# Mutational analysis of a minibinder against an Asp23/Gls24 family protein

The starting design is an 85-residue minibinder that lies along a strand and a helical surface of the Asp23/Gls24 family envelope stress response protein from *Boudabousia liubingyangii*. Every structure and outcome described here is computed, not measured.

Target sequence: MAARAMNNTVRAATAEAFEVPTAAVSVSMQQDEAPLHVRVTTALPDKALASGTDLVTVLTTKRAALQPRLTHLLGAEVGTLDLTVASIYHPHEKEVTPTQRNRVE

Starting design: MSKKIKKFSDKLYGVIEVGKNGVYTVAVILVDENGNRSAYMSSRDGDPDDPSVLLEMLYDMLEMAEKNNDKDMVEILKELIKEYQ

In silico complex, binder last:
């Protein structure tokens, strides 16, 4: 019954942690009852790749922080959190005019 | 557990794997000759004495790359799976 609300909560929390839009996050939960098994696929913002950051540490650290936060937000234990990055998010920080954009892209 | 940078044809990729404290993390980053980047990364809990979770993670990433029609990444992931079998 609350599966959509839980899904949206996980998406929002993940998007905040990775600094990406919620549209860049996909969530799958295999059980409705605790302990929850949560699989999240997210984008990584382009700036994280350009910094020379230790990406293994970044991902491991974000996962370790996100799992207990999800337990708190959902009010149910998250027993496993499988976290995957499968895309790179390129923010539109500069204005893009779709109808007047150069057609040679 | 190691960090590796490998060539795949004329492209460069890196593999980072850690089995420390029962947490496995894999990062595969492809940089083509034009500087375009793609990345597939995953982290999950696993038995530190049983690295089979690494293969599971690689197979899951392969499935995602296939769904995304990311042909270069599919080839890299297939090679990595062969290395860790």
């Amino acid at each position: 019954m609350a599966a959509r609300a839980m899904n949206n909560t996980v998406r929002a929390a993940t998007a905040e942690a990775f600094e990406v839009p919620t549209a860049a996050v996909s969530v799958s939960m295999q059980q409705d009852e605790a302990p929850l098994h949560v699989r999240v696929t997210t984008a990584l913002p382009d700036k994280a790749l350009a910094s020379g950051t230790d990406l293994v540490t970044v991902l491991t650290t974000k996962r370790a922080a996100l799992q207990p936060r999800l337990t708190h937000l959902l009010g149910a234990e998250v027993g496993t959190l499988d976290l995957t990055v499968a895309s790179i998010y390129h923010p539109h920080e500069k204005e893009v005019t779709p109808t007047q954009r150069n057609r040679v892209e | 557990m190691s960090k590796k940078i490998k060539k795949f044809s004329d492209k460069l990729y890196g593999v980072i794997e850690v089995g420390k404290n029962g947490v496995y993390t894999v990062a595969v980053i492809l940089v083509d000759e034009n500087g375009n980047r793609s990345a597939y990364m995953s982290s999950r809990d696993g038995d530190p004495d049983d690295p089979s979770v690494l293969l599971e993670m690689l197979y899951d990433m392969l499935e995602m790359a296939e769904k995304n029609n990311d042909k270069d990444m599919v080839e890299i992931l297939k090679e990595l799976i062969k290395e860790y079998q």

Binder strand 4 pairs with a target strand through backbone hydrogen bonds from Met41 to target Val85 and from Ser43 to target Leu83. Binder Thr25, Ile29 and Met41 meet a hydrophobic patch that includes target Leu55, Val56 and Leu59. Binder Lys3, Asp45 and Asp60 form salt bridges with target Asp54, Arg63 and Arg39, respectively.

Each variant is made from and compared with the reference, the best design up to that point.

## 1. V18I

Binder Val18, in strand 2, has no stable contact with the target. Lengthening it to isoleucine is predicted to diminish binding, and the starting design remains the reference. Ile18 finds no partner either, so the contacts do not explain the decline.

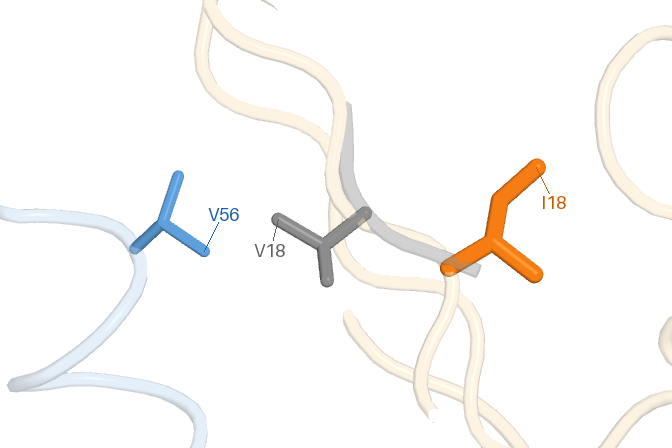
V18I near target Val56, with the old side chain gray, the new one orange and target residues blue. Here and below, any dashes link polar atoms that lie close in one sampled model; the description keeps to bonds found in a majority of the models.

## 2. S38H

Binder Ser38, in strand 4, only grazes target Ile88. Histidine here leaves predicted binding about the same and is not adopted. His38 makes no lasting target contact, although binder Val15 now reaches target Val56.

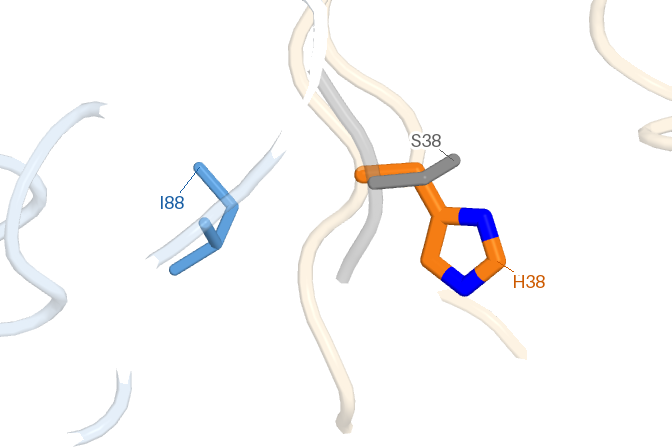
S38H beside target Ile88.

## 3. S38T

The same serine, at the edge of target Ile88, becomes threonine. This variant is a better predicted binder and becomes the reference. Thr38 still only brushes Ile88. Binder Val15 meets target Val56, but it also did so with histidine, without benefit. Threonine's preference for β-strands is a possible explanation.

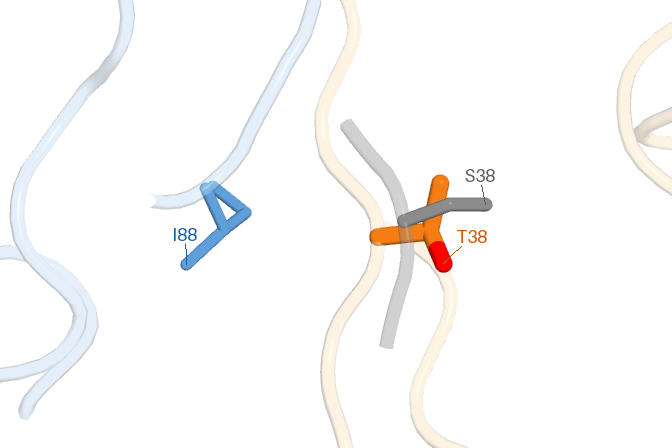
S38T and target Ile88.

## 4. T25Y/T38S

Binder Thr25, in strand 3, rests against target Val56 and Leu59 and hydrogen-bonds to target Thr60, while Thr38 skims target Ile88. The pair of mutations is predicted to diminish binding sharply and is discarded. No reliable complex is obtained, and this variant alone cannot separate the two effects.

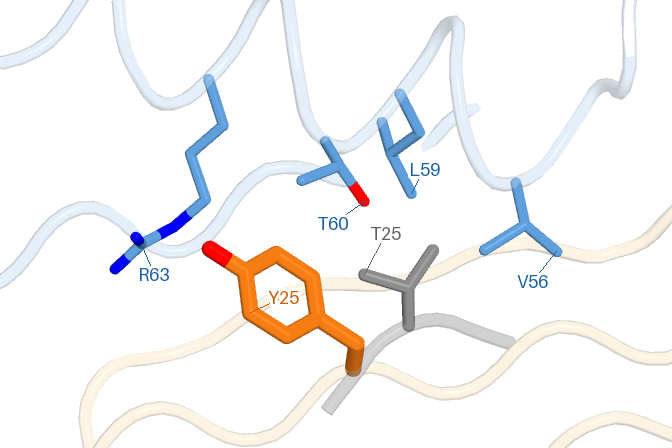
T25Y with target Val56, Leu59, Thr60 and Arg63.

## 5. T25Y

Tyrosine again replaces the threonine facing target Val56, Leu59 and Thr60, now with binder Thr38 retained. The result is a much poorer predicted binder, and the reference stands. Placement on the target is again uncertain, so T25Y is damaging by itself, probably because the ring is too bulky for this site.

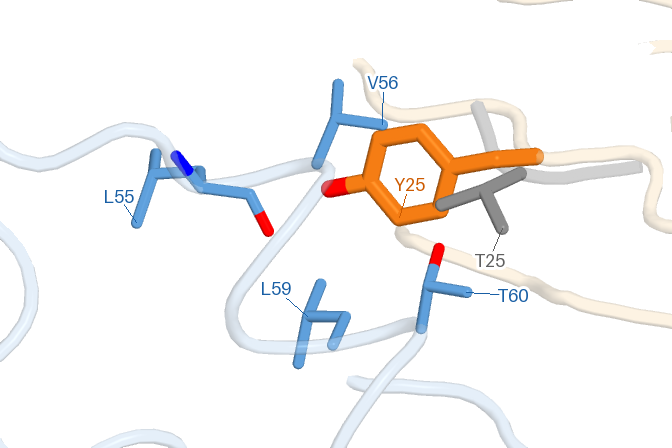
T25Y with target Leu55, Val56, Leu59 and Thr60.

## 6. I16D/T38S

Binder Ile16, in strand 2, has no persistent target contact, and Thr38 lightly touches target Ile88. Together the mutations are predicted to boost binding, and both enter the reference.

Asp16 lies against target Val56, despite the nearby like charge of target Asp54, and Ser38 stays marginal. Binder Val18 gains contact with Val56 as Val15 and Glu17 lose it. Binder Ala39 reaches Ile88, and the Lys3 salt bridge to target Asp54 disappears. A resettling of strand 2 may underlie the gain, but I16D is not tested alone.

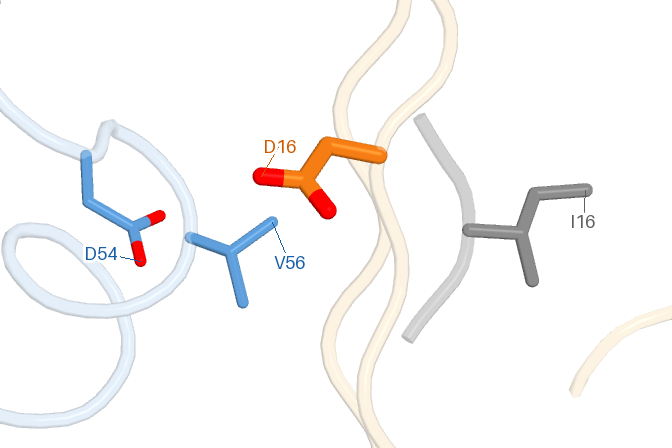
I16D near target Asp54 and Val56, with the old binder superimposed on the new pose.

## 7. I29M/M41L

Binder Ile29 contacts target Leu55, and Met41 sits among target Leu44, Leu55, Leu59 and Val85. Predicted binding is essentially unchanged, so the reference is kept. Met29 still meets Leu55, and Leu41 preserves the backbone pairing and all those neighbors except Leu44. A few contacts elsewhere on strand 4 lapse. The patch appears to tolerate this exchange of similar hydrophobic side chains.

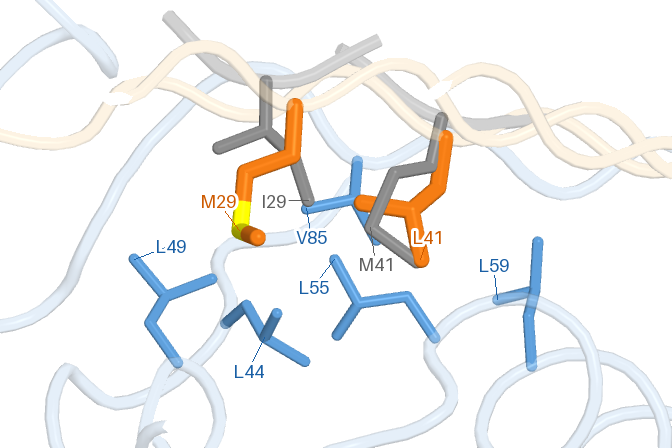
I29M/M41L with target Leu44, Leu49, Leu55, Leu59 and Val85.

## 8. S38V/D70L

Binder Ser38 borders target Ile88, and Asp70, in a loop, makes no consistent target contact. This variant is a far poorer predicted binder and is dropped. Neither new residue engages the target. Binder Ser42 gains contact with target Thr84, but Ala39 loses target Ile88 and Asn68 loses its hydrogen bond to the target Ala86 backbone. Either mutation could have disturbed this end of the interface.

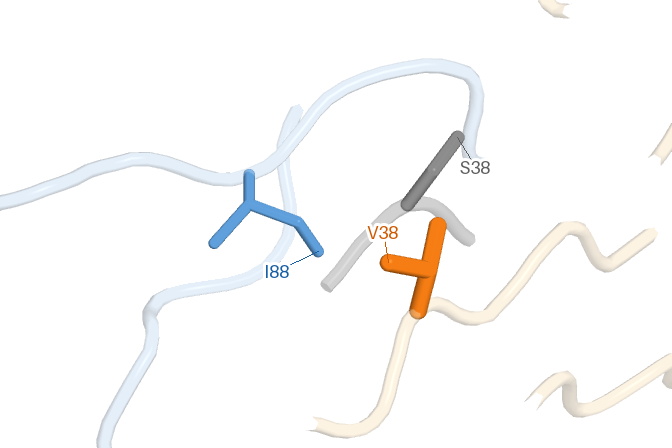
S38V next to target Ile88.

## 9. R37K

Binder Arg37, in strand 4, leans on target Leu49. Lysine is predicted to boost binding and is carried forward. Lys37 keeps that contact and hydrogen-bonds to the Leu49 backbone, as arginine did in the starting design. The shorter side chain may place its charge better for this bond in the current pose.

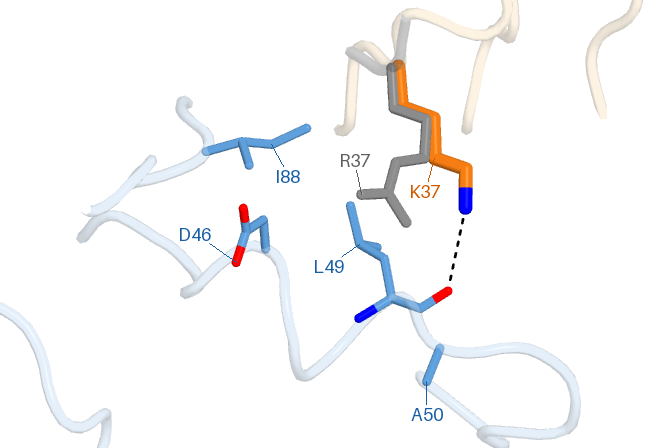
R37K with target Asp46, Leu49, Ala50 and Ile88.

## 10. R44L

Binder Arg44, in strand 4, lies against target Asp82. With leucine, the design is a much poorer predicted binder and is set aside. No dependable arrangement of the complex emerges. Removing a positive charge beside the target carboxylate is a plausible cause.

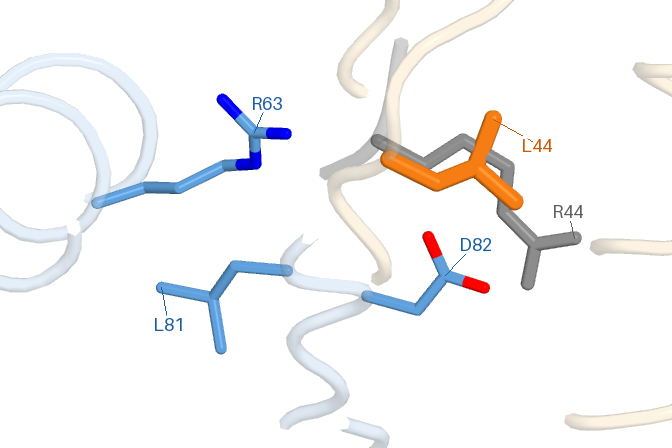
R44L with target Arg63, Leu81 and Asp82.

## 11. T25Y

Tyrosine is introduced into the current reference, where binder Thr25 still contacts target Val56, Leu59 and Thr60. It is predicted to diminish binding greatly and is not retained.

This time a complex can be interpreted: Tyr25 touches Val56 and Leu59 but lacks the Thr60 hydrogen bond. Binder Val18 loses Val56 and Met41 loses Leu59, while Met41 gains target Leu44 and Met64 gains target Thr84. The ring seems to push neighboring residues off the helical surface.

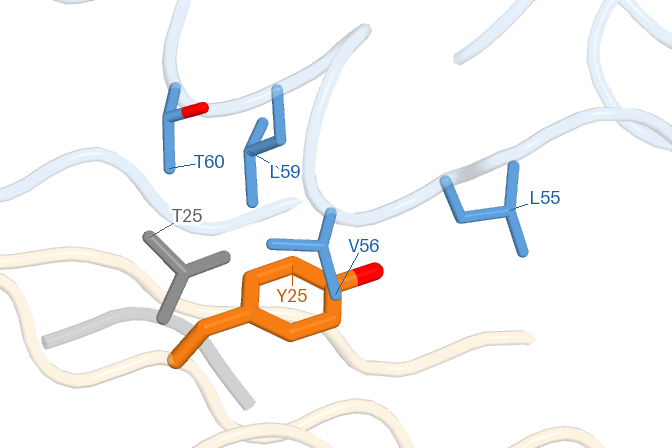
T25Y amid target Leu55, Val56, Leu59 and Thr60.

## 12. Y40R

Binder Tyr40, in strand 4, covers target Ala86. Arginine gives a far poorer predicted binder, leaving the reference in place. Arg40 hydrogen-bonds to the Ala86 backbone, and binder Met64 reaches target Thr84. These additions apparently cannot replace the ring's nonpolar contact.

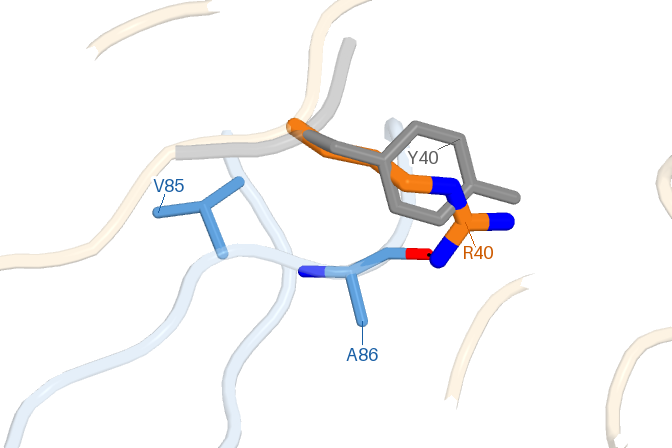
Y40R with target Val85 and Ala86.

## 13. T25L

Leucine replaces binder Thr25, the neighbor of target Val56 and Leu59 and hydrogen-bond partner of Thr60. The mutation is predicted to diminish binding severely and is rejected. The complex cannot be modelled with confidence. Like tyrosine, leucine is larger than threonine and cannot reproduce its short polar link, which suggests that hydrophobicity is not enough here.

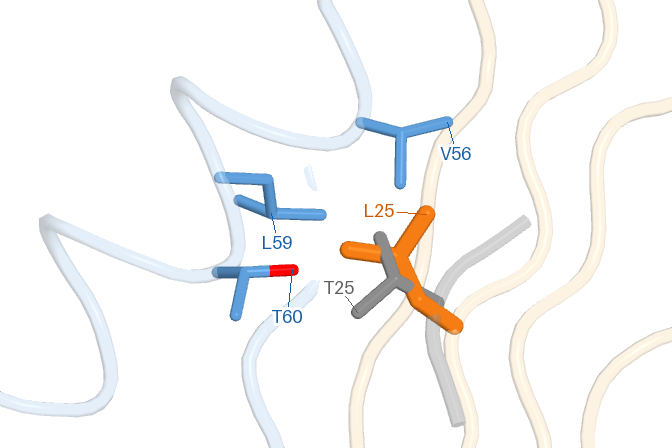
T25L with target Val56, Leu59 and Thr60.

## 14. A39G/S42V

In binder strand 4, Ala39 contacts target Ile88, and Ser42 lightly touches target Leu59, Leu83 and Thr84. The double mutant is a much poorer predicted binder and is not kept.

Gly39 loses Ile88 and only skirts target Val85 and Ala86, while Val42 remains as peripheral as serine. Binder Met41, Asp45 and Met64 gain contacts, but the Asn68 bond to target Ala86 is lost. Glycine may loosen the strand, although its effect is not isolated.

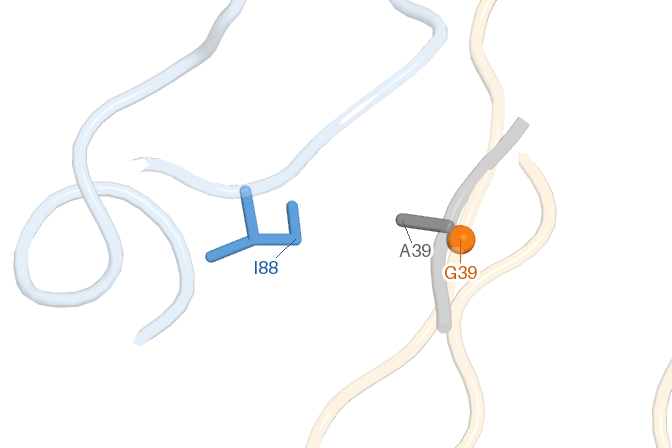
A39G beside target Ile88.

## 15. A39V/M64F

Binder Ala39 touches target Ile88, and Met64, in helix 1, touches target Ala86. Enlarging both is predicted to boost binding, and this variant becomes the reference. Val39 spans target Leu49 and Ile88, Phe64 spreads across target Thr41, Thr84 and Ala86, and binder Met41 regains target Leu44. Fuller nonpolar coverage probably helps, though neither mutation can be credited individually.

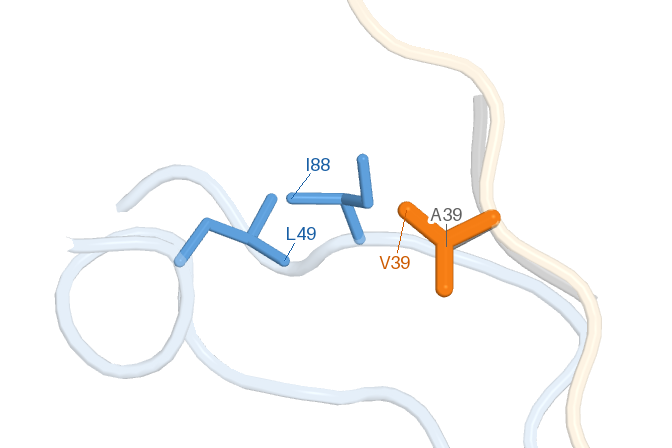
A39V with target Leu49 and Ile88.

## 16. D16E

Binder Asp16 sits against target Val56 and close to target Asp54. Glutamate makes little difference to predicted binding, so aspartate stays. Glu16 has the same neighbors and the same potential repulsion, while binder Ser42 loses its hydrogen bond to the target Leu83 backbone. The site seems to accommodate either acid.

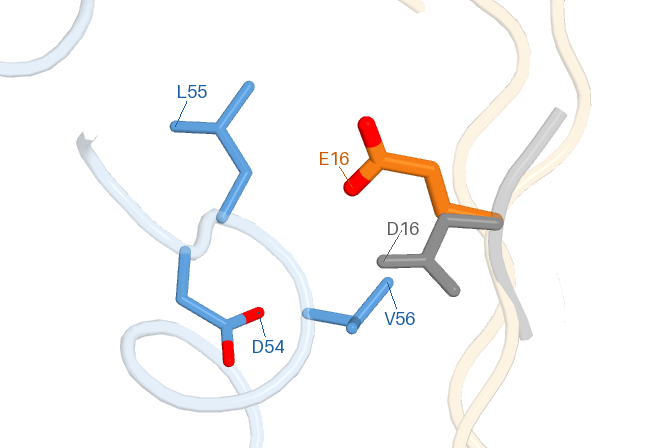
D16E with target Asp54, Leu55 and Val56.

## 17. T25W

Tryptophan takes the place of binder Thr25 against target Val56, Leu59 and Thr60. This yields a far poorer predicted binder, and the reference is unchanged. No credible binding mode is found. As with tyrosine and leucine, excess bulk and loss of the threonine hydrogen bond are the likely causes.

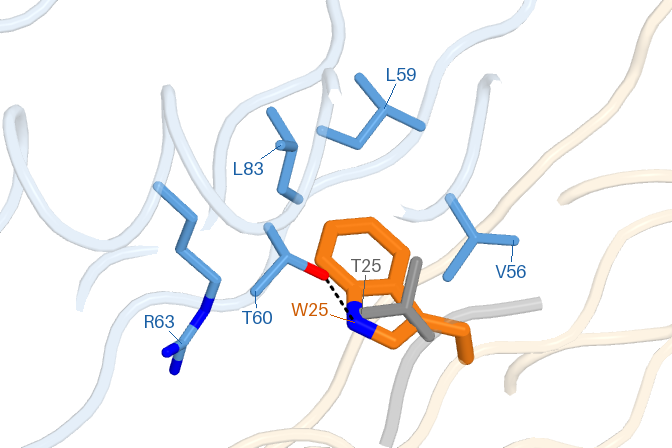
T25W with target Val56, Leu59, Thr60, Arg63 and Leu83.

## The best design and what the target favors

Variant 15 is the best design overall. It carries I16D/R37K/A39V/M64F, has a confidently modelled interface and is a far better predicted binder than the starting design.

Final design: MSKKIKKFSDKLYGVDEVGKNGVYTVAVILVDENGNKSVYMSSRDGDPDDPSVLLEMLYDMLEFAEKNNDKDMVEILKELIKEYQ

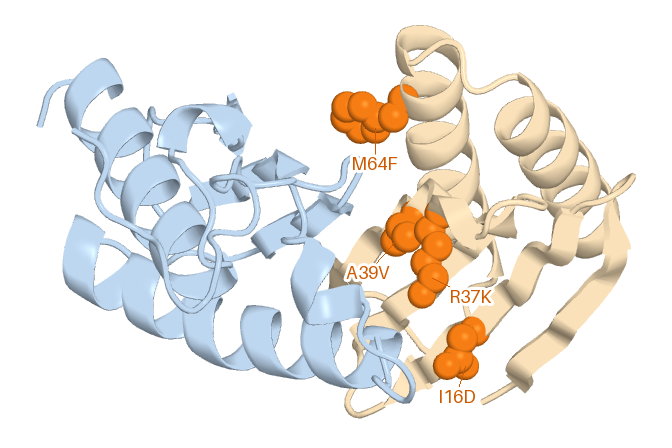
The whole final complex, with the target pale blue, the binder pale orange and side chains that differ from the start as orange spheres.

The predictions favor a binder strand paired with target Leu83 and Val85, with hydrophobic residues at binder positions 29 and 41 covering target Leu55 and its neighbors. Position 25 is best left as threonine, small enough to fit against target Val56 and Leu59 while bonding to Thr60. Lys37 suits target Leu49, and Tyr40 suits target Ala86. Val39 and Phe64, taken together, extend the nonpolar coverage, and either acid serves at position 16. Binder Arg44, Asp45 and Asp60 complement target Asp82, Arg63 and Arg39, though only the first is probed by mutation.

The predictions argue against larger side chains at position 25, arginine at 40 and leucine at 44. They also disfavor V18I and the combinations S38V/D70L and A39G/S42V.